User: The target is bacterial ribosome-binding factor A: MSYRLEKFTSTLQQTLAEILTRDSLNPDFKLVSIMRVQLGRDLKKATVAISCPPGKEDHVLQQLNRSQGFIKRQLDRKMILRHMPELEFVKDSALELEQQISRLQKEGDNESTRS

The starting nanobody, numbered sequentially along its chain: QVQLQESGGGLVQPGGSLRLSCAASGFPSDIKDAGWFRQAPGKEREFVAASLLKIGFAEYADSVKGRFTISTDNAKNTVYLQMNSLNSGDTAVYYCAATEELRPLDDDPSSYDYWGQGTQVTVSS

Every structure and binding effect discussed here is computed, and none is measured.

What does Asp33Tyr/Gly56Leu/Leu105Trp do to the nanobody?

Advisor: The predicted effect is strongly negative, and the mutant cannot be placed reliably on the target. In the starting design, Asp33 in CDR1 forms a salt bridge with the target's Arg4, Gly56 in CDR2 grazes its Ile80, Leu81 and Arg82, and Leu105 in CDR3 rests on its Met1 and Tyr3. Lost charge or added bulk could be responsible.

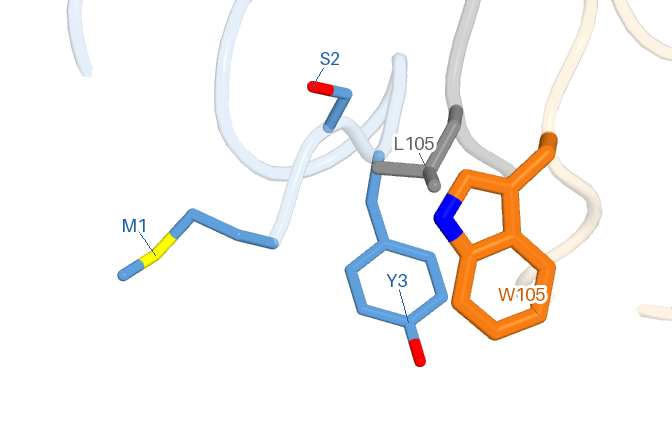
Leu105Trp beside the target's Met1, Ser2 and Tyr3, with the old side chain gray, the new one orange and target residues blue. The close-ups each come from a single predicted structure, whose polar contacts are dashed; the text goes by what most predictions agree on, which may be fewer bonds.

User: What about Phe57Met/Glu59Thr, in CDR2?

Advisor: It scores far below the incumbent, still the starting design, and its position is uncertain. Phe57 lies against the target's Arg4, Lys7, Phe8 and Leu81, while Glu59 forms salt bridges with Arg4 and Lys7. The mutant gives up both a flat ring and a negative charge, and either may matter.

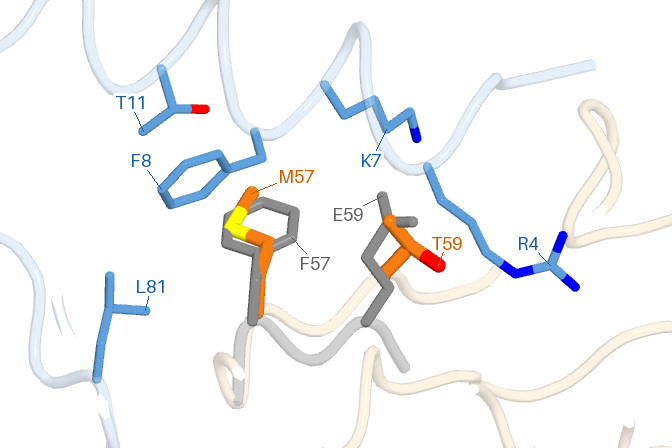
Phe57Met/Glu59Thr with the target's Arg4, Lys7, Phe8, Thr11 and Leu81.

User: And Ala50Met/Glu59Leu?

Advisor: This is a much poorer predicted binder, with no dependable binding mode. Ala50 in CDR2 only brushes the target's Arg4, so methionine may crowd it. Leucine cannot replace Glu59's pairing with that basic patch.

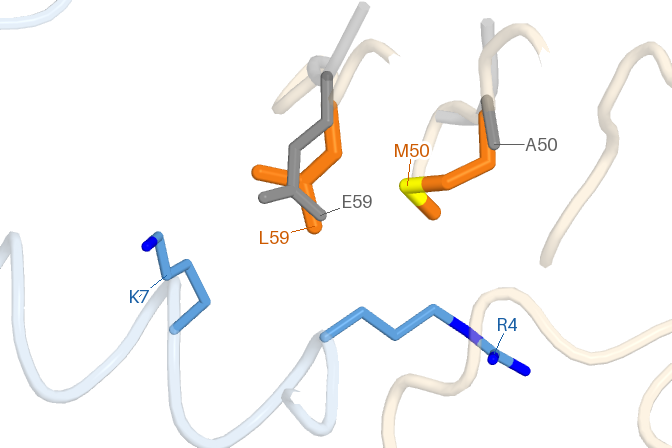
Ala50Met/Glu59Leu near the target's Arg4 and Lys7.

User: How does Glu59Asn/Leu102Tyr fare?

Advisor: The modelled interface deteriorates. Asn59 hydrogen-bonds to the target's Arg4, but the salt bridges to Arg4 and Lys7 are gone. In CDR3, Tyr102 settles against the target's Leu5 and Leu43, which Leu102 hardly reached, while the binder's Leu52 loses Leu43. The new nonpolar contact apparently does not cover the losses.

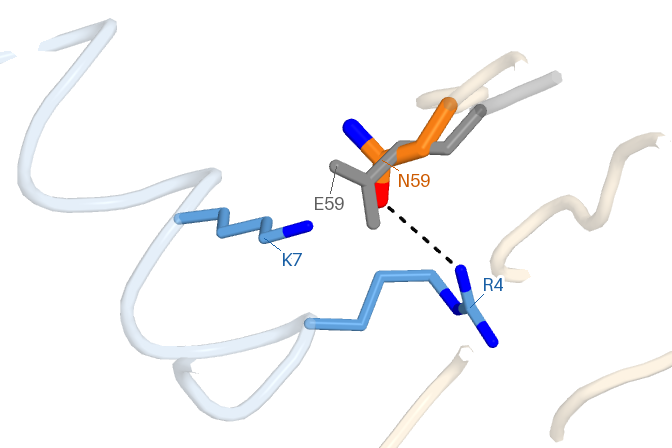
Glu59Asn beside the target's Arg4 and Lys7.

User: What happens with Asp33Glu/Leu102Phe/Arg103Gly?

Advisor: It is predicted to impair binding. Glu33 keeps the salt bridge to the target's Arg4 and adds a hydrogen bond to its Ser2. Gly103, like the arginine before it, makes little contact. Phe102 meets the target's Ser2, Leu5 and Leu43, but the binder's Leu52 again loses Leu43, so a ring at 102 may compete with it.

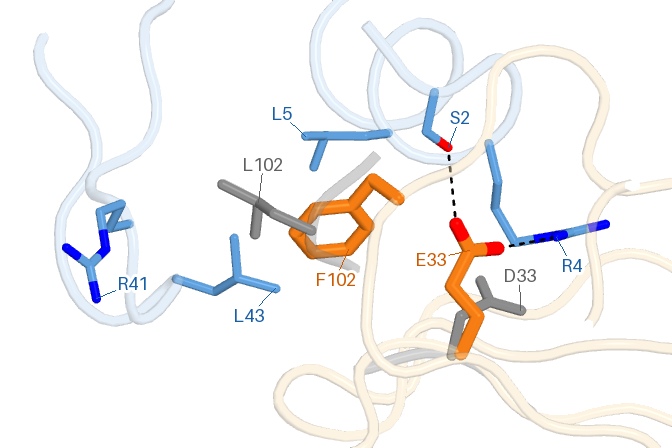
Asp33Glu/Leu102Phe with the target's Ser2, Arg4, Leu5, Arg41 and Leu43.

User: And Asp33Arg/Leu52Val/Asp106Gly?

Advisor: The predicted effect is heavily negative, and no trustworthy pose emerges. Asp33 and Asp106 both pair with the target's Arg4, and Asp106 with its Lys7 too. The mutant removes both acids and brings in a positive charge, which probably repels that patch. Valine also shortens Leu52, which touches the target's Arg4, Leu5 and Leu43.

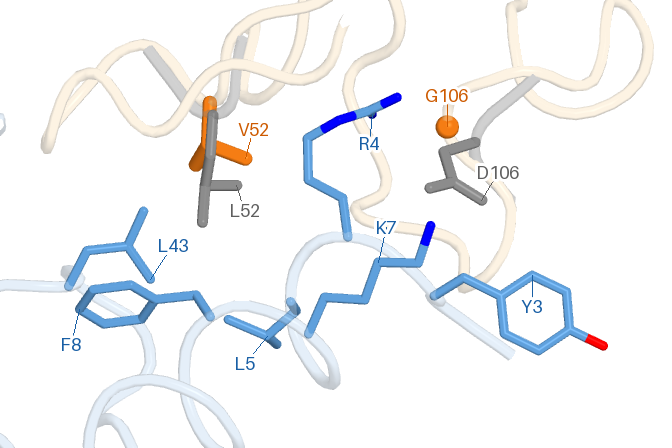
Leu52Val/Asp106Gly, laid onto the earlier design's pose, with the target's Tyr3, Arg4, Leu5, Lys7, Phe8 and Leu43.

User: What does Arg103Asn/Asp106Ser do in CDR3?

Advisor: It scores above the starting design and becomes the incumbent. Arg103 had no steady partner, whereas Asn103 lies against the target's Tyr3 and Leu5 and hydrogen-bonds to its Glu6 and the backbone of Arg4 and Leu5. Ser106 trades salt bridges for hydrogen bonds to the target's Ser2 backbone, and the binder's Pro104 gains a backbone bond to Arg4. Short polar side chains seem to seat the loop well here, though neither substitution is isolated.

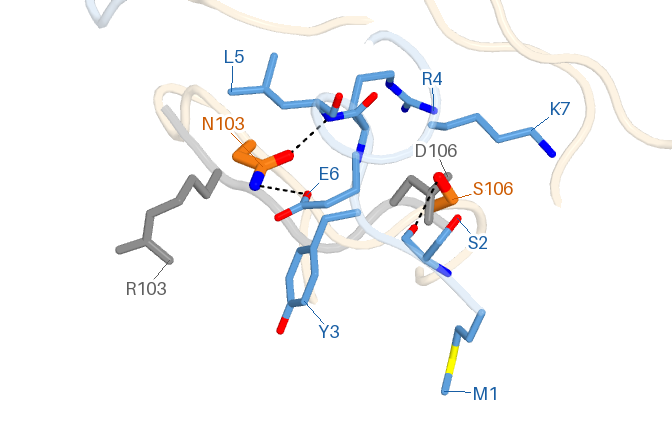
Arg103Asn/Asp106Ser along the target's Met1 through Lys7.

User: From there, what about Asn103Ser/Leu105Asp/Ser106Asp?

Advisor: The modelled interface deteriorates sharply. Asp106 regains a salt bridge to the target's Arg4, but Ser103 loses asparagine's hydrogen bonds and only skims the target. Asp105 finds no stable partner where leucine covered the target's Met1, Ser2 and Tyr3. The loop may have lost too much of its hold.

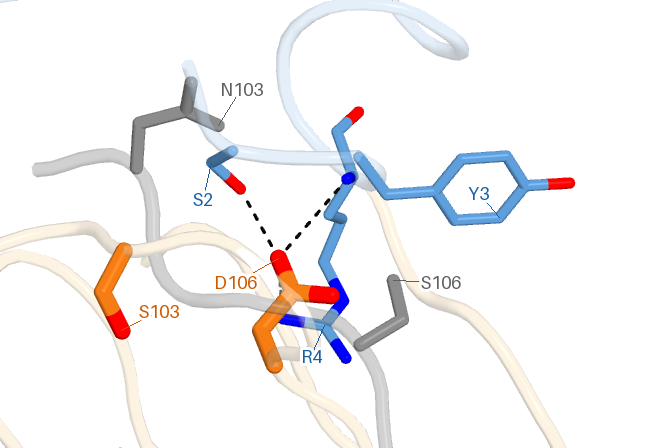
Asn103Ser/Ser106Asp near the target's Ser2, Tyr3 and Arg4, with the old binder laid onto the new pose.

User: How about Ala50Asn/Ser106Gly?

Advisor: It falls far below the incumbent and has no convincing placement. Glycine removes the hydroxyl of Ser106, which bonds to the target's Ser2, and may loosen the loop. Asn50 adds bulk beside the target's Arg4. Their effects cannot be separated.

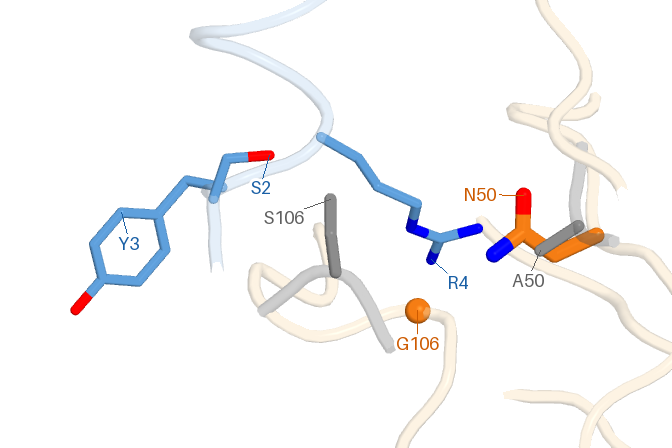
Ala50Asn/Ser106Gly with the target's Ser2, Tyr3 and Arg4.

User: And Asp33Glu/Leu53Met?

Advisor: This mutant is predicted to impair binding severely. Glu33 still pairs with the target's Arg4 and also reaches its Ser2. In CDR2, Met53 loses leucine's backbone hydrogen bond to the target's Arg82, and the binder's Leu52 and Lys54 let go of the target's Leu43 and Asp42. Despite some new nonpolar contacts, these conservative substitutions appear to unsettle CDR2.

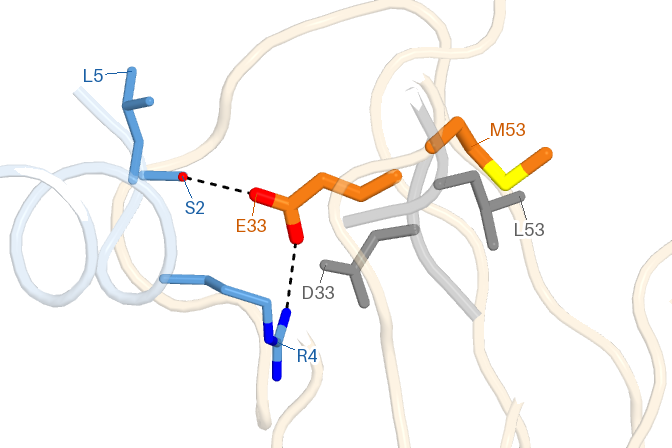
Asp33Glu/Leu53Met with the target's Ser2, Arg4 and Leu5.

User: What is the effect of Ala50Asp/Ser106Tyr?

Advisor: It is strongly negative in the predictions. Asp50 gains a salt bridge to the target's Arg4, but the binder's Glu59 loses its own, so the new acid seems only to displace an existing partner. Tyr106 spreads over the target's Ser2, Tyr3 and Arg4 without serine's hydrogen bonds.

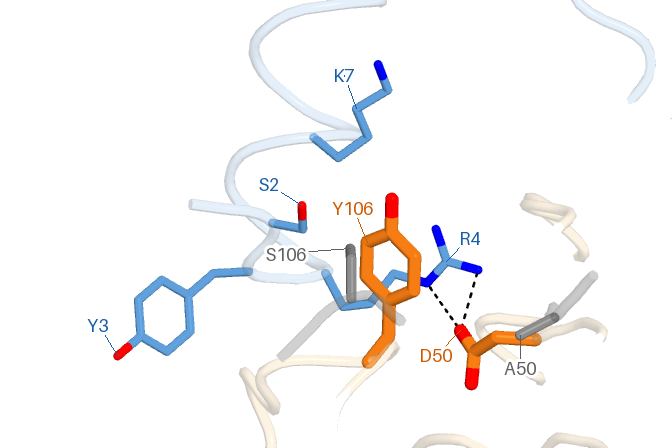
Ala50Asp/Ser106Tyr near the target's Ser2, Tyr3, Arg4 and Lys7.

User: What about Phe57Tyr/Pro104Gln/Leu105Tyr?

Advisor: It is a far poorer predicted binder, and its pose is unresolved. Tyrosine adds a hydroxyl where Phe57 sits near the target's nonpolar Phe8 and Leu81. The other substitutions alter CDR3 where it meets the target's Met1 through Arg4. Any of them could be the cause.

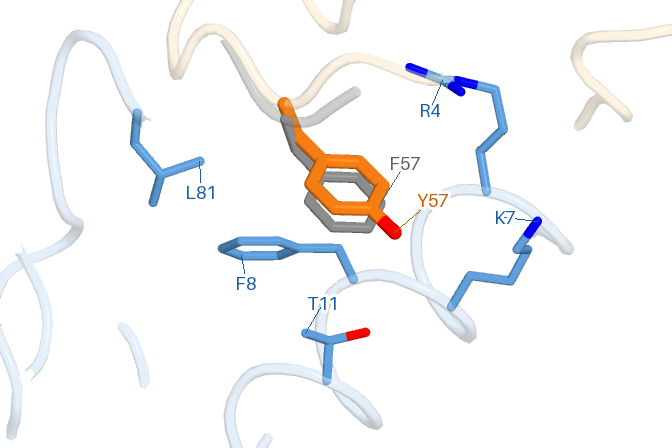
Phe57Tyr with the target's Arg4, Lys7, Phe8, Thr11 and Leu81.

User: And Leu52Glu/Asn103Val/Pro104Leu?

Advisor: The mutant scores well below the incumbent, by a large margin, and cannot be positioned with confidence. Valine lacks Asn103's hydrogen-bonding amide, Glu52 puts a charge where leucine touched the target's Leu43, and Leu104 enlarges a residue lying against its Arg4. Each is a plausible cost.

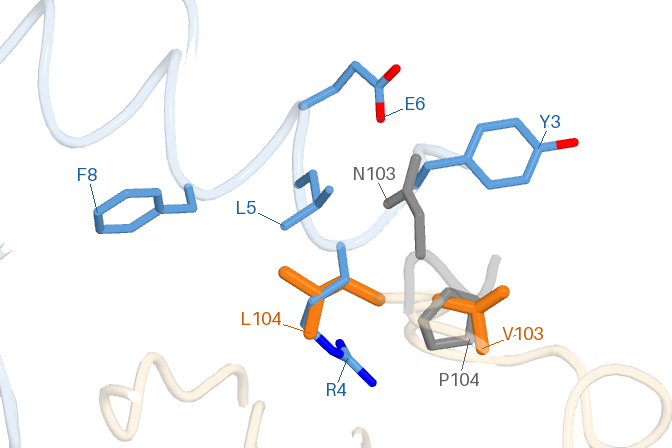
Asn103Val/Pro104Leu, laid onto the earlier design's pose, with the target's Tyr3, Arg4, Leu5, Glu6 and Phe8.

User: How does Pro104Ala/Leu105Asp/Ser106Asp compare?

Advisor: The modelled interface improves, making this the incumbent. Ala104 keeps the backbone bond to the target's Arg4, Asp105 touches only its Ser2, and Asp106 exchanges bonds to Ser2 for salt bridges with Arg4 and Lys7. Asn103 now just rests on the target's Tyr3. The same aspartates fared badly with Ser103 and Pro104, which suggests that their value depends on keeping Asn103, having Ala104, or both.

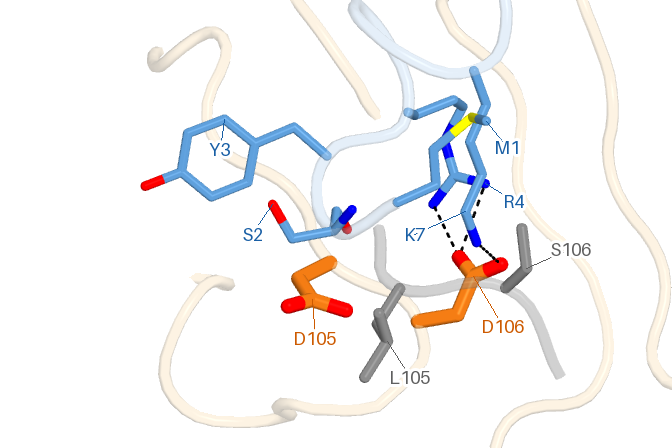
Leu105Asp/Ser106Asp with the target's Met1, Ser2, Tyr3, Arg4 and Lys7.

User: What does Phe57Leu/Glu101Pro do to that design?

Advisor: It is predicted to impair binding greatly, leaving no credible pose. Leucine offers less surface than Phe57 to the target's Arg4, Lys7, Phe8, Thr11 and Leu81. Proline removes Glu101's salt bridge to the target's Arg41 and may distort CDR3.

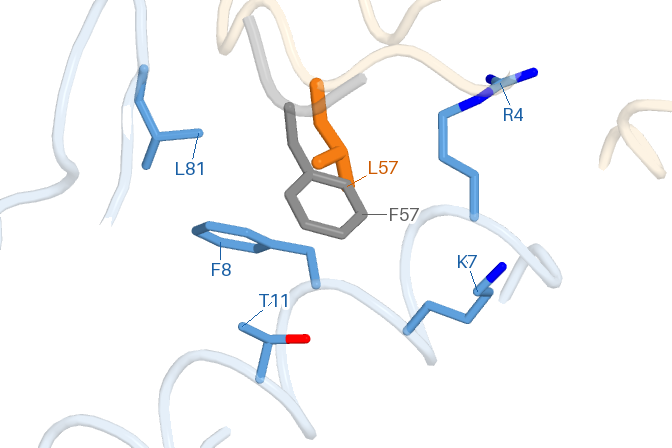
Phe57Leu among the target's Arg4, Lys7, Phe8, Thr11 and Leu81.

User: And Lys54Leu/Glu59Asn/Asn103Pro?

Advisor: The predicted effect is negative and large. Leu54 touches the target's Leu43 and Lys44 just as lysine did. Asn59, however, gives up the salt bridges to the target's Arg4 and Lys7, and Pro103 loses contact with its Tyr3, so these look the likelier causes.

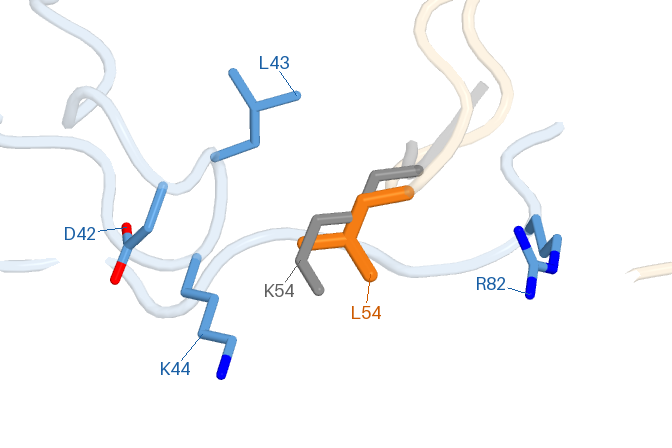
Lys54Leu beside the target's Asp42, Leu43, Lys44 and Arg82.

User: What about Ala50Gln/Leu102Phe?

Advisor: The modelled interface deteriorates markedly. Gln50 presses against the target's Arg4. Phe102 keeps leucine's contacts with the target's Leu5 and Leu43 and gains backbone bonds to Ser2 and Arg4, but loses Arg41. The binder's Ala104 loses its bond to Arg4, and Leu52 once more leaves Leu43, suggesting that the added bulk displaces neighbors.

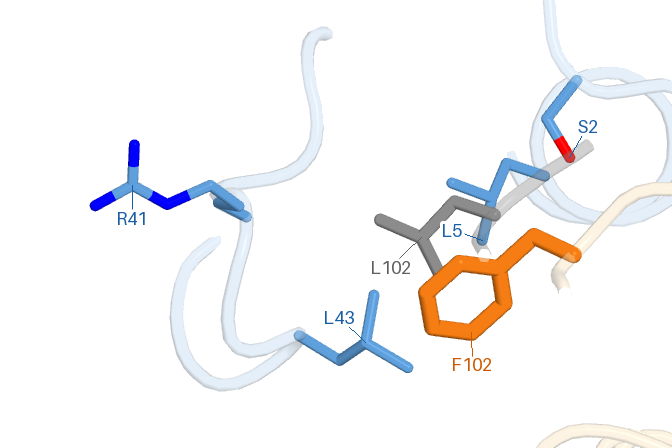
Leu102Phe with the target's Ser2, Leu5, Arg41 and Leu43.

User: How does Asn103Ser/Tyr112His fare?

Advisor: It scores far below the incumbent. Ser103 swaps contact with the target's Tyr3 for a backbone bond to its Ser2. The shorter His112 in CDR3 loses tyrosine's hydrogen bond to the target's Arg4. The binder's Leu52 and Lys54 also come off the target's Leu43, so the disturbance seems to spread to CDR2.

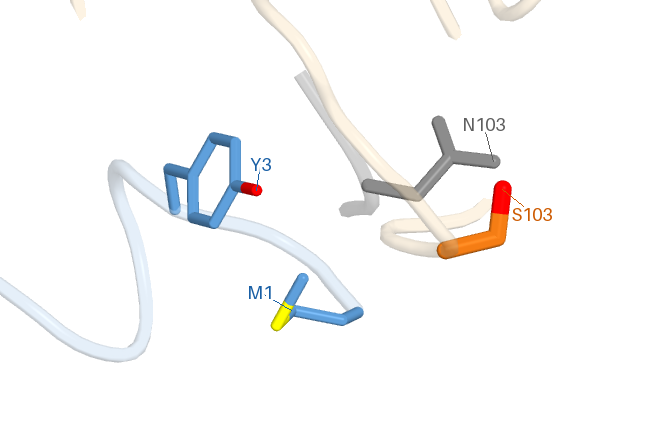
Asn103Ser near the target's Met1 and Tyr3.

User: And Asp33Val/Lys54Ile/Ala104Pro?

Advisor: This is a much poorer predicted binder, with no reliable placement. Valine cannot keep Asp33's salt bridge to the target's Arg4. Ile54 puts a branched side chain by the target's Leu43 and Lys44, and Pro104 may constrain a loop that now carries Asp105 and Asp106. The blame cannot be apportioned.

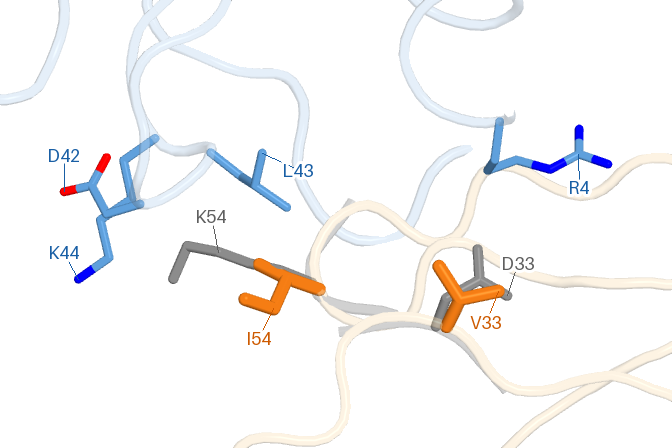
Asp33Val/Lys54Ile with the target's Arg4, Asp42, Leu43 and Lys44.

User: Which design is best overall?

Advisor: The incumbent, which carries Arg103Asn/Pro104Ala/Leu105Asp, with position 106 back at its original aspartate. It is a far better predicted binder than the starting design, and its interface is modelled with confidence.

Its sequence is: QVQLQESGGGLVQPGGSLRLSCAASGFPSDIKDAGWFRQAPGKEREFVAASLLKIGFAEYADSVKGRFTISTDNAKNTVYLQMNSLNSGDTAVYYCAATEELNADDDDPSSYDYWGQGTQVTVSS

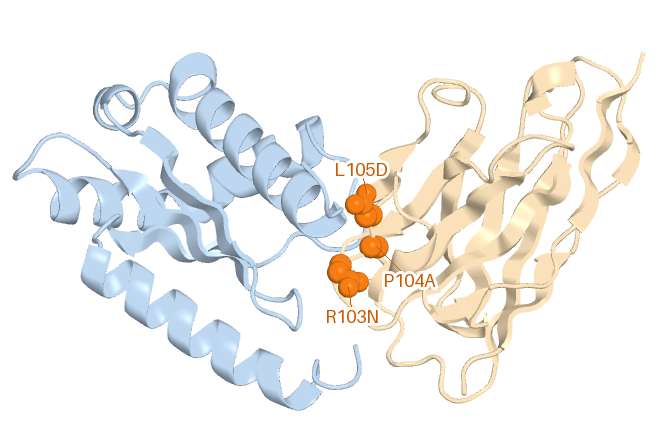
The whole final complex, with the target pale blue, the binder pale orange and side chains that differ from the start as orange spheres.

User: What does this target want from a binder?

Advisor: The predictions favor acids around its basic residues. The binder's Asp33, Glu59 and Asp106 pair with the target's Arg4, the latter two also with Lys7. Tyr112 hydrogen-bonds to Arg4, and Glu101 pairs with the target's Arg41. Position 106 has some latitude, since serine also served in one improved mutant.

Beside these, they favor well-fitted nonpolar side chains: Phe57 against the target's Phe8 and Leu81, and Leu52 and Leu102 against its Leu5 and Leu43. Ile55 covers the target's Phe8, Leu43, Leu81 and Pro85 and bonds backbone to backbone with Arg82 and His83, while framework Thr72 and Asn74 hold Arg82, though those three binder positions are never varied. Along the target's N-terminus, the favored CDR3 is compact and mostly polar, with Asn103, Ala104 and Asp105.

The predictions disfavor mutants that replace Asp33, even with glutamate, neutralize Glu59, replace Phe57, enlarge Ala50, put a ring at 102 or exchange Asn103. Every mutant combines substitutions, so these are recurring patterns, and no single substitution's effect is established.